# Reshaping a Nanobody's Grip on a DUF4326 Domain-Containing Protein

The target is a DUF4326 domain-containing protein.

Target sequence: METTVVRLRRQGGKVVQDCDVYIGRRCNMGGWNLPESKWANPFKIGTDGTRDEVIQKYYNHIVSKPELISSLHELRGKRLGCWCKPNPCHGDILLYILQQYSNTQS

Starting nanobody, numbered sequentially from its first residue: QVQLVESGGGLVQAGGSLRLSCAASRSDYKIFIMGWYRQAPGKQRELVADISKLRHAIYADSVKGRFTIARDNAKNTAYLQMNSLKPEDTAVYYCNAFVLRRGFETLWGQGTQVTVSS

Predicted structure:
Amino acid sequence: METTVVRLRRQGGKVVQDCDVYIGRRCNMGGWNLPESKWANPFKIGTDGTRDEVIQKYYNHIVSKPELISSLHELRGKRLGCWCKPNPCHGDILLYILQQYSNTQS
Amino acid sequence: QVQLVESGGGLVQAGGSLRLSCAASRSDYKIFIMGWYRQAPGKQRELVADISKLRHAIYADSVKGRFTIARDNAKNTAYLQMNSLKPEDTAVYYCNAFVLRRGFETLWGQGTQVTVSS
């Protein structure tokens, strides 16, 4: 099953788009109670740069942390939940990294 | 269409040096990450080094201290300086780029052979 990035959504108080792994920042709004993900992008658009720049900073953040690299298997075949789609975001970096590390096990 | 144009490679004695280059043929893509992977016969393709547009470089443990990756953002070109080459470095080296146009795409070069003789 292919790993994907999905945007979490509610309609009328009901979850209409959920995820298998949440990859965003802490969210306690809109009926959500989601703790900060270890996969969250710590860089904010505006404060830390443009959208492109924070995406690139996220790449360096992930690959510089061996504990995150060793945990990539948790994401394989999962719907990764965020708030960013359809815009480019850190979820796209995770998909790229998973693609590059997909053949390291054999 | 963006294509990766690779140059460098060849046959070298152990202890020698080679420099690989990889240039994007067009600049209408945003090039986030450029780097090299290598594949020896019977082995899986593995990361050698890559470098972000912000010039943060990543190296495989097996090449740290011997290889240096650099990037010229104005020319959309990456360079891999390979020093103190060992027979174990023998492989086909593939340039790789992570780019954005309409969506993210991963691009691969055709590969260049590096052979290190003892």
């Amino acid at each position: 099953m292919e790993t994907t990035v999905v945007r979490l959504r509610r309609q009328g108080g009901k979850v209409v788009q959920d995820c298998d792994v949440y990859i965003g920042r802490r969210c306690n709004m809109g009926g959500w109670n989601l703790p900060e993900s270890k996969w969250a992008n710590p860089f904010k658009i505006g404060t830390d740069g443009t959208r492109d720049e924070v995406i690139q900073k996220y790449y360096n953040h992930i690959v510089s942390k061996p504990e995150l690299i060793s945990s990539l298997h948790e994401l394989r075949g999962k719907r990764l939940g965020c708030w960013c789609k359809p815009n480019p975001c850190h979820g796209d970096i995770l998909l790229y990294i998973l693609q590059q590390y997909s053949n390291t096990q054999s | 269409q963006v294509q990766l144009v690779e140059s460098g490679g060849g046959l070298v004695q152990a202890g020698g040096s080679l420099r690989l280059s990889c240039a994007a043929s067009r600049s209408d893509y945003k090039i986030f990450i450029m780097g090299w992977y290598r594949q020896a016969p019977g082995k899986q393709r593995e990361l050698v080094a890559d470098i972000s547009k912000l010039r943060h470089a990543i190296y495989a443990d097996s090449v740290k201290g011997r290889f240096t990756i650099a990037r010229d953002n104005a020319k959309n070109t990456a360079y891999l300086q390979m020093n103190s080459l060992k027979p174990e470095d023998t492989a086909v080296y593939y340039c790789n780029a992570f780019v954005l146009r309409r969506g993210f795409e991963t691009l691969w070069g055709q590969g260049t052979q590096v052979t290190v003789s003892s």

Every structure and binding effect described here was computed, not measured, and any of them could be wrong.

## The end of CDR3 and the tip of CDR1

The first candidate carried T106S, a swap near the end of the binder's third loop, CDR3. It was worth a look, because it was predicted to leave binding to the target essentially unmoved. In the starting design, the binder's Thr106 hydrogen-bonded to the target's Gln99. Ser106 kept a hydroxyl but made only slight contact with the target's Tyr96 and Gln99. Other contacts were exchanged too: the binder's Asn96 lost its hydrogen bond to the target's Tyr96, while Asp50 gained one to that same tyrosine. Those gains and losses may have roughly cancelled out. The starting design remained the current lead.

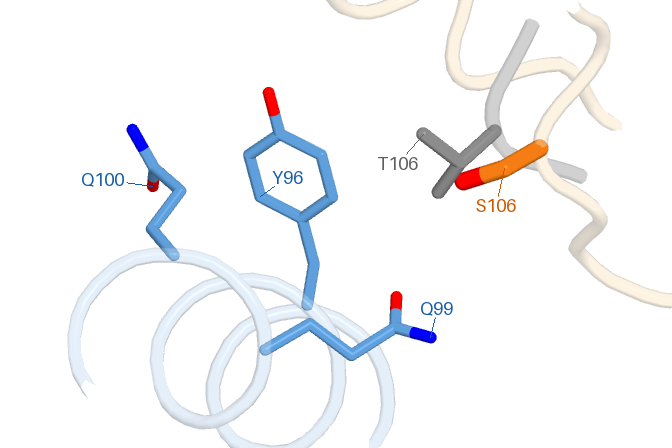
The T106S swap, with the old side chain in gray, the new one in orange and the target's Tyr96, Gln99 and Gln100 in blue. Dashes in these pictures mark polar contacts in a single prediction; the description keeps to bonds found in a majority of the models.

Next came F32L, in the binder's first loop, CDR1. Versus the current lead, the F32L variant was probably the weaker binder. Phe32 had rested against three target residues on one helix: Asp52, Ile55 and Gln56. The model could not place Leu32 with any confidence, so there were no new contacts to compare. Leucine is also greasy, but it has no aromatic ring, and losing that ring may be what hurt. The lead did not change.

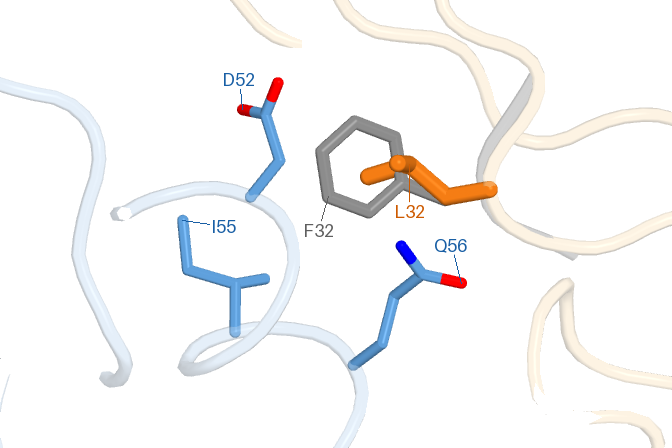
The F32L swap, shown with the target's Asp52, Ile55 and Gln56.

The same position was then tried as F32P. This swap was predicted to render the binder less potent at binding the target. Pro32 still touched the target's Gln56 but no longer reached Asp52 or Ile55. The binder's neighboring Lys30 also lost its salt bridge to Asp52, and Ile58 in CDR2 lost its packing against the target's Tyr59. Proline is smaller than phenylalanine and not aromatic, so it probably covered less of the helix. The starting design stayed in front.

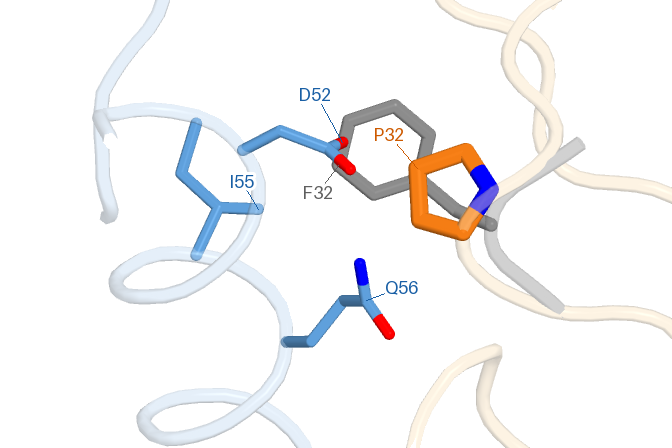
The F32P swap, shown with the target's Asp52, Ile55 and Gln56.

## The middle of CDR3 and the far side of CDR2

F98G stripped away a large side chain in the middle of CDR3. It was worth a look, because it was predicted to impair binding to the target severely. Phe98 had nestled against the target's Ile93 and Tyr96, one greasy residue and one aromatic. Glycine has no side chain to offer them, and the model gave no reliable placement for it. The likely reason is simply the loss of nonpolar bulk from a nonpolar spot. The lead was unchanged.

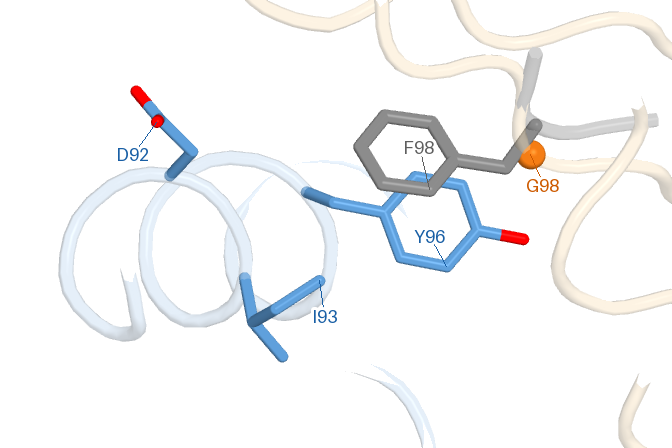
The F98G swap, shown with the target's Asp92, Ile93 and Tyr96.

I58N moved to the binder's second loop, CDR2. Versus the current lead, the I58N variant was probably the stronger binder. Ile58 had packed against the target's Tyr59 and Val63. Asn58 gave up that greasy contact and instead formed a hydrogen bond with the target's Asn60. A polar side chain beside a polar residue is a sensible match, and that bond may have repaid the lost packing. I58N was carried forward, so every candidate from here on contained Asn58 unless that position was itself swapped.

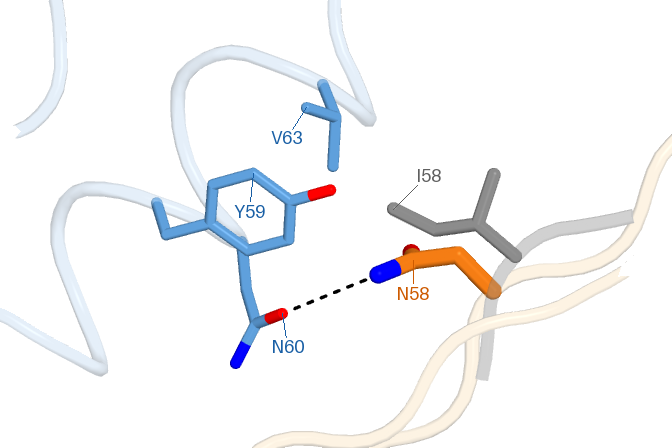
The I58N swap, shown with the target's Tyr59, Asn60 and Val63.

F104H changed another CDR3 aromatic, this one nearer the loop's end. The swap was predicted to render the binder less potent at binding the target. Phe104 had pressed against the target's Pro88 and Asp92. His104 lost Pro88 and made only faint contact with Asp92 and Leu95. Nearby, the binder's Phe98 and Leu100 both picked up contact with Asp92, but Lys30 lost its packing on Asp52 and His56 lost its hydrogen bond to Asn60. Histidine is a ring too, but a more polar one, which may suit the surface of a proline less well. The I58N design remained the lead.

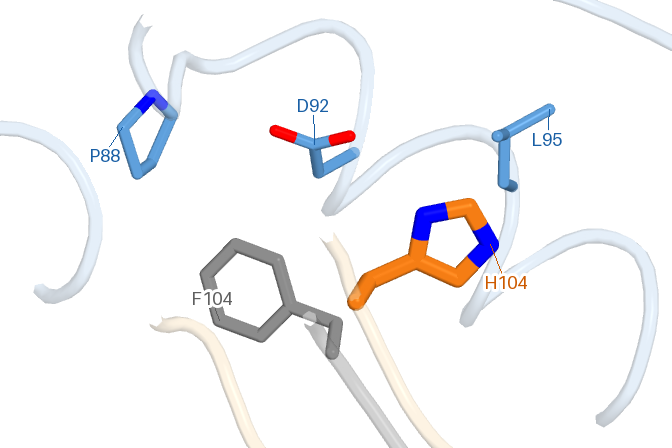
The F104H swap, shown with the target's Pro88, Asp92 and Leu95.

F98M returned to the middle of CDR3. It was worth a look, because it was predicted not to move binding to the target noticeably. Met98 stayed against the target's Ile93 and Tyr96, as Phe98 had, and added contact with Asp92. Methionine is long and nonpolar, so it could plausibly fill much of the same space without a ring. Set beside F98G, this suggests that the position needs greasy bulk more than it needs aromaticity. With no predicted gain, the lead kept its phenylalanine.

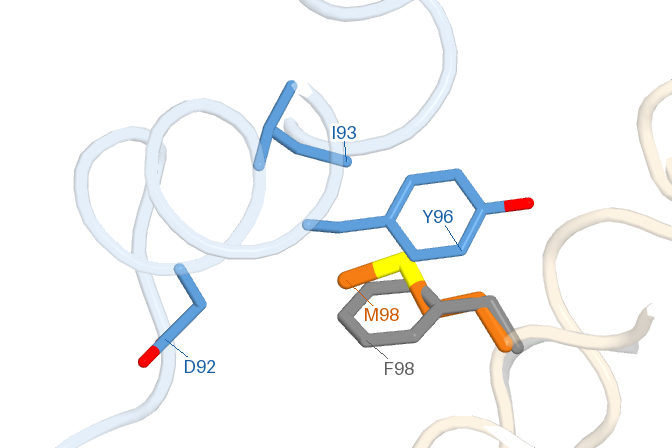
The F98M swap, shown with the target's Asp92, Ile93 and Tyr96.

## CDR1 again, and the start of CDR3

F32S put a small polar side chain at the CDR1 position. Versus the current lead, the F32S variant was probably a much weaker binder. Ser32 formed a hydrogen bond with the target's Asp52, but the packing against Ile55 and Gln56 was gone. The whole binder also shifted in its predicted placement: Lys30 lost its salt bridge to Asp52, and Phe104 came off Pro88. One small polar contact probably could not stand in for a large aromatic surface. The lead stood.

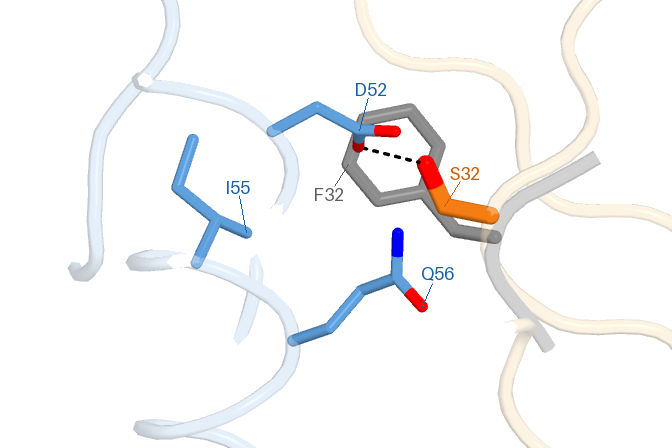
The F32S swap, shown with the target's Asp52, Ile55 and Gln56.

N96Y enlarged a residue at the start of CDR3. This swap was predicted to render the binder far less potent at binding the target. The binder's Asn96 had hydrogen-bonded to the target's Tyr96, which happens to share its number. The new tyrosine kept that hydrogen bond and packed against the target's tyrosine as well, so its own contacts looked richer. Elsewhere, though, Asp50 lost its packing on Tyr59, and Asn58 lost its hydrogen bond to Asn60. The added size may have disturbed those neighbors. The lead still carried Asn96.

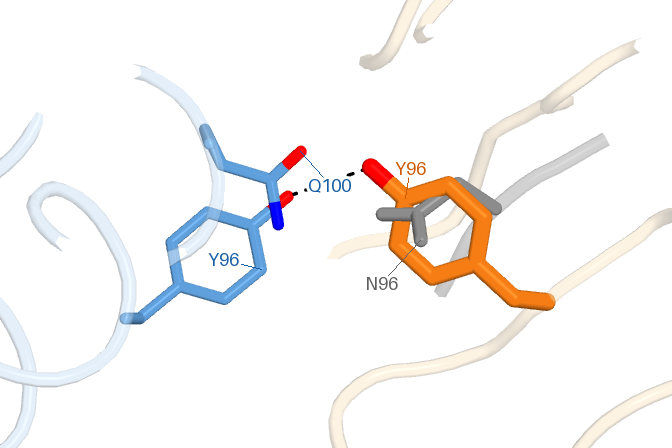
The N96Y swap, shown with the target's Tyr96 and Gln100.

N96V tested a smaller, nonpolar side chain at the same place. It was worth a look, because it was predicted to impair binding to the target. Val96 could not replace asparagine's side-chain hydrogen bond and had only marginal contact with the target's Tyr96. Losing a polar group is a reasonable explanation, though an uncertain one, since T106S had lost this same hydrogen bond without a predicted penalty. The lead was not replaced.

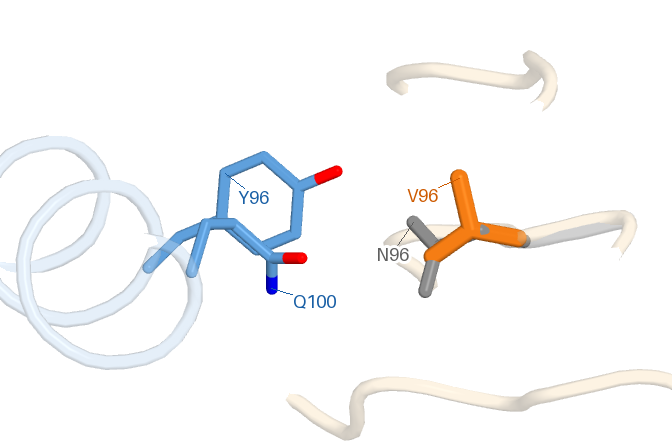
The N96V swap, shown with the target's Tyr96 and Gln100.

F32I offered another greasy side chain in CDR1. Versus the current lead, the F32I variant was probably a much weaker binder. Ile32 still touched the target's Asp52 and Gln56 but lost Ile55. Two contacts appeared nearby, from the binder's Ser52 to Gln56 and from Phe104 to Ile55, yet the prediction remained poor. As with leucine, the side chain was nonpolar but not aromatic, which again points to the ring. Phe32 stayed in the lead.

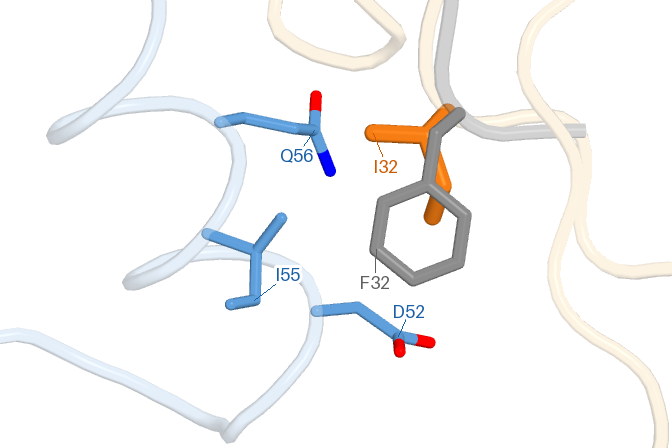
The F32I swap, shown with the target's Asp52, Ile55 and Gln56.

## CDR2 and the CDR3 aromatic

N58L put a greasy residue back at the CDR2 position that I58N had changed. The swap was predicted to render the binder less potent at binding the target. Leu58 packed against the target's Val63 but lost the hydrogen bond that Asn58 had made to Asn60. Together with I58N, this suggests that a polar side chain suits the spot better than a purely greasy one, even with Val63 close by. Asn58 remained in the lead.

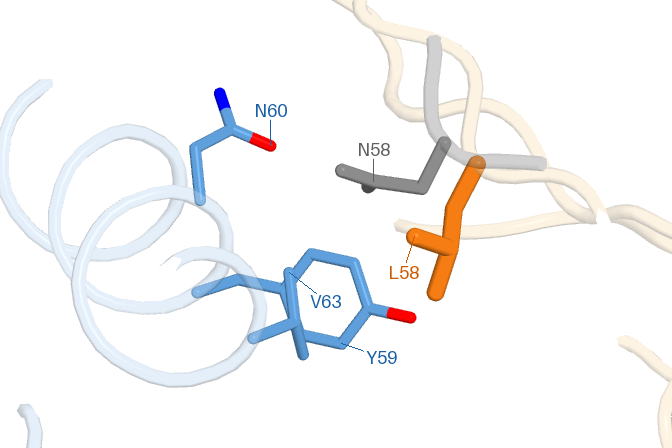
The N58L swap, shown with the target's Tyr59, Asn60 and Val63.

F104Y made a modest change to the late CDR3 aromatic, adding a single hydroxyl to the ring. It was worth a look, because it was predicted to impair binding to the target severely. The contacts do not explain this: Tyr104 touched Pro88 and Asp92, just as Phe104 had. One tentative reading is that the extra polar group was unwelcome there, which would also fit the result for histidine. The lead kept Phe104.

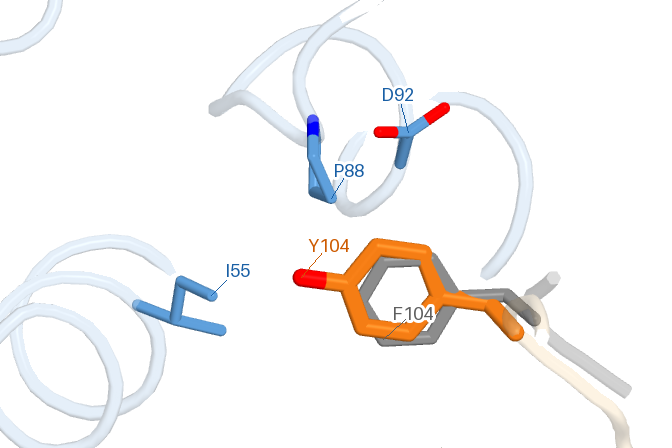
The F104Y swap, shown with the target's Ile55, Pro88 and Asp92.

L54I swapped one greasy CDR2 side chain for another of the same size. Versus the current lead, the L54I variant was probably an equally good binder. Leu54 had packed against the target's Glu53, Gln56 and Lys57, while its backbone hydrogen-bonded to Gln56. Ile54 kept the backbone bond and the packing on Gln56 but let go of Glu53 and Lys57. Because the two side chains are so alike in size and polarity, a neutral prediction is unsurprising. The lead stayed as it was.

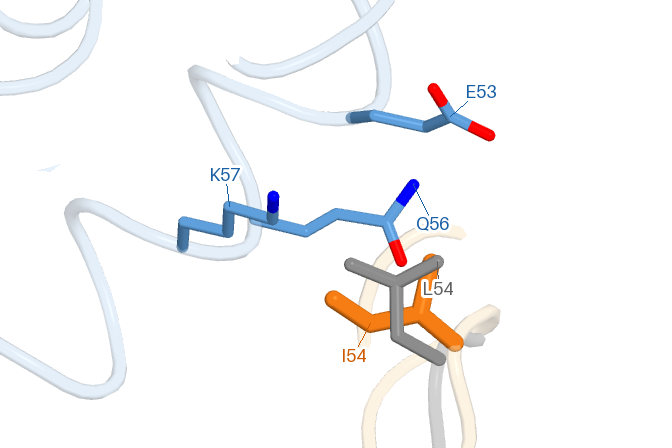
The L54I swap, shown with the target's Glu53, Gln56 and Lys57.

## CDR3's last contact and the CDR1 aromatic

T106W placed a very large aromatic near the end of CDR3. This swap was predicted to render the binder far less potent at binding the target. In the lead, Thr106 both hydrogen-bonded to and packed against the target's Gln99. Trp106 packed against Tyr96 and Gln99 but lost the hydrogen bond. Around it, Tyr37 came away from Gln100 and Asp50 from Tyr59, although Asp50 gained hydrogen bonds to Tyr96 and Gln100. The sheer size of tryptophan may have forced this rearrangement. Thr106 was retained.

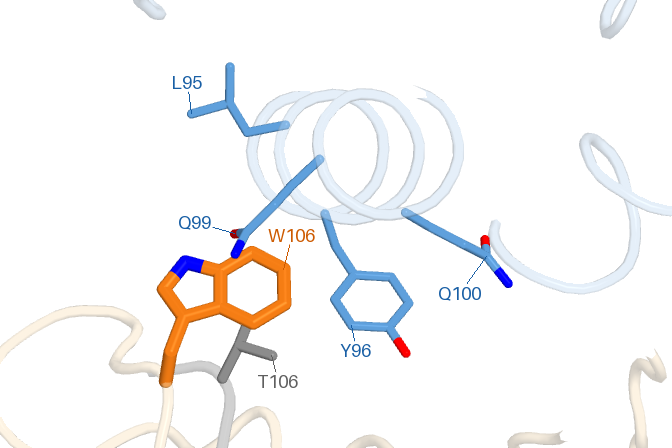
The T106W swap, shown with the target's Leu95, Tyr96, Gln99 and Gln100.

F32R brought a long, positively charged side chain to the tip of CDR1. It was worth a look, because it was predicted to impair binding to the target severely. Arginine might have been expected to pair with the target's acidic Asp52, but the model could not settle on a position for it, so no such contact can be claimed. The binder's Lys30 already made a salt bridge to Asp52 in the starting design, and a second positive charge may have added little while costing the ring. The lead was unaltered.

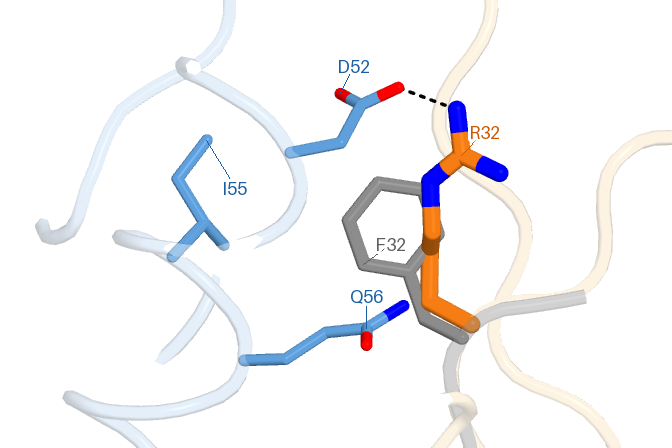
The F32R swap, shown with the target's Asp52, Ile55 and Gln56.

T106N tried a mid-sized amide at the CDR3 position already tested with serine and tryptophan. Versus the current lead, the T106N variant was probably a much stronger binder. Thr106's contacts with Gln99 gave way to a hydrogen bond between Asn106 and the target's Gln100. Nearby, Tyr37 gained a hydrogen bond to Tyr96, and Leu47 packed against Tyr101. Some CDR2 contacts were lost, including Asn58's hydrogen bond to Asn60. An amide is well suited to hydrogen bonding with glutamine, which may be part of the reason, though the neighboring changes could matter as much. T106N was carried forward alongside I58N.

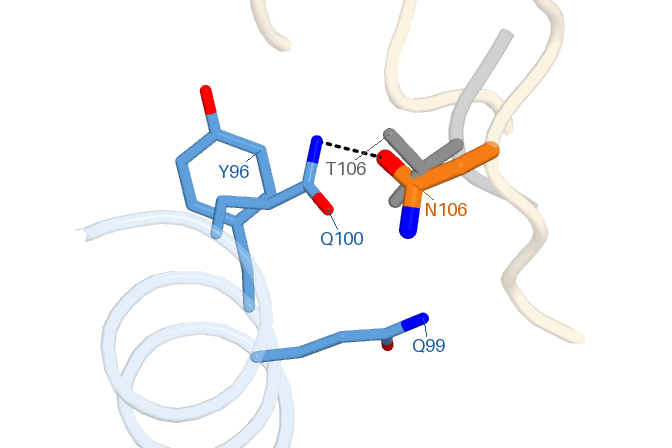
The T106N swap, shown with the target's Tyr96, Gln99 and Gln100.

The best design overall was therefore the starting nanobody with I58N + T106N, predicted to bind far more strongly than the original.

Final design: QVQLVESGGGLVQAGGSLRLSCAASRSDYKIFIMGWYRQAPGKQRELVADISKLRHANYADSVKGRFTIARDNAKNTAYLQMNSLKPEDTAVYYCNAFVLRRGFENLWGQGTQVTVSS

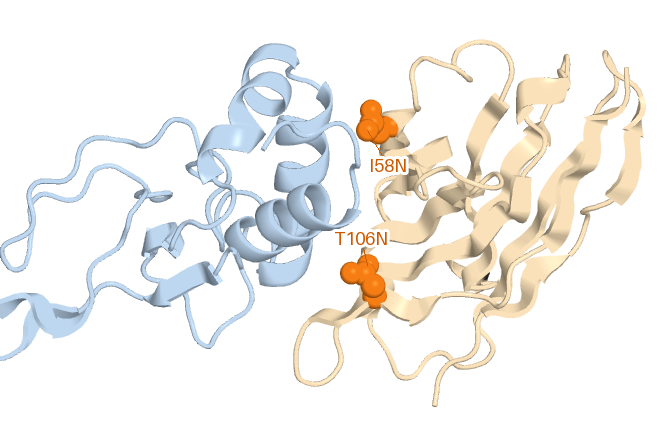
The whole final complex, with the target in pale blue, the binder in pale orange and the side chains that differ from the start as orange spheres.

## What this target wants from a binder

The predictions favor a binder that lays greasy and aromatic side chains along the target's helices and places polar ones where it meets asparagine, glutamine and tyrosine.

In CDR1, position 32 calls for phenylalanine, set against the target's Asp52, Ile55 and Gln56. Leucine, isoleucine, proline, serine and arginine were all predicted to be worse, so neither greasiness, polarity nor charge alone was enough. Lys30, beside it, keeps a salt bridge to Asp52 in the final model, although it was never swapped itself.

In CDR3, position 98 needs nonpolar bulk near Tyr96: phenylalanine and methionine looked equivalent, while glycine looked far worse. Position 104 favors plain phenylalanine against Pro88 and Asp92, and even tyrosine or histidine is best avoided. Position 96 favors asparagine over valine or the much larger tyrosine, but the reason is unsettled, since the final model shows no direct contact for it.

In CDR2, position 58 favors asparagine over isoleucine or leucine. Its partner changed along the way, from the target's Asn60 to Tyr101 in the final model, so the lesson is about polarity more than one particular bond. Position 54 tolerates either leucine or isoleucine.

At position 106, asparagine was the standout, bonding to Gln100. Serine and threonine looked interchangeable, and tryptophan is one to avoid. The broader lesson is that more contact at the swapped residue did not guarantee a better prediction: the side chain also had to suit its neighbors.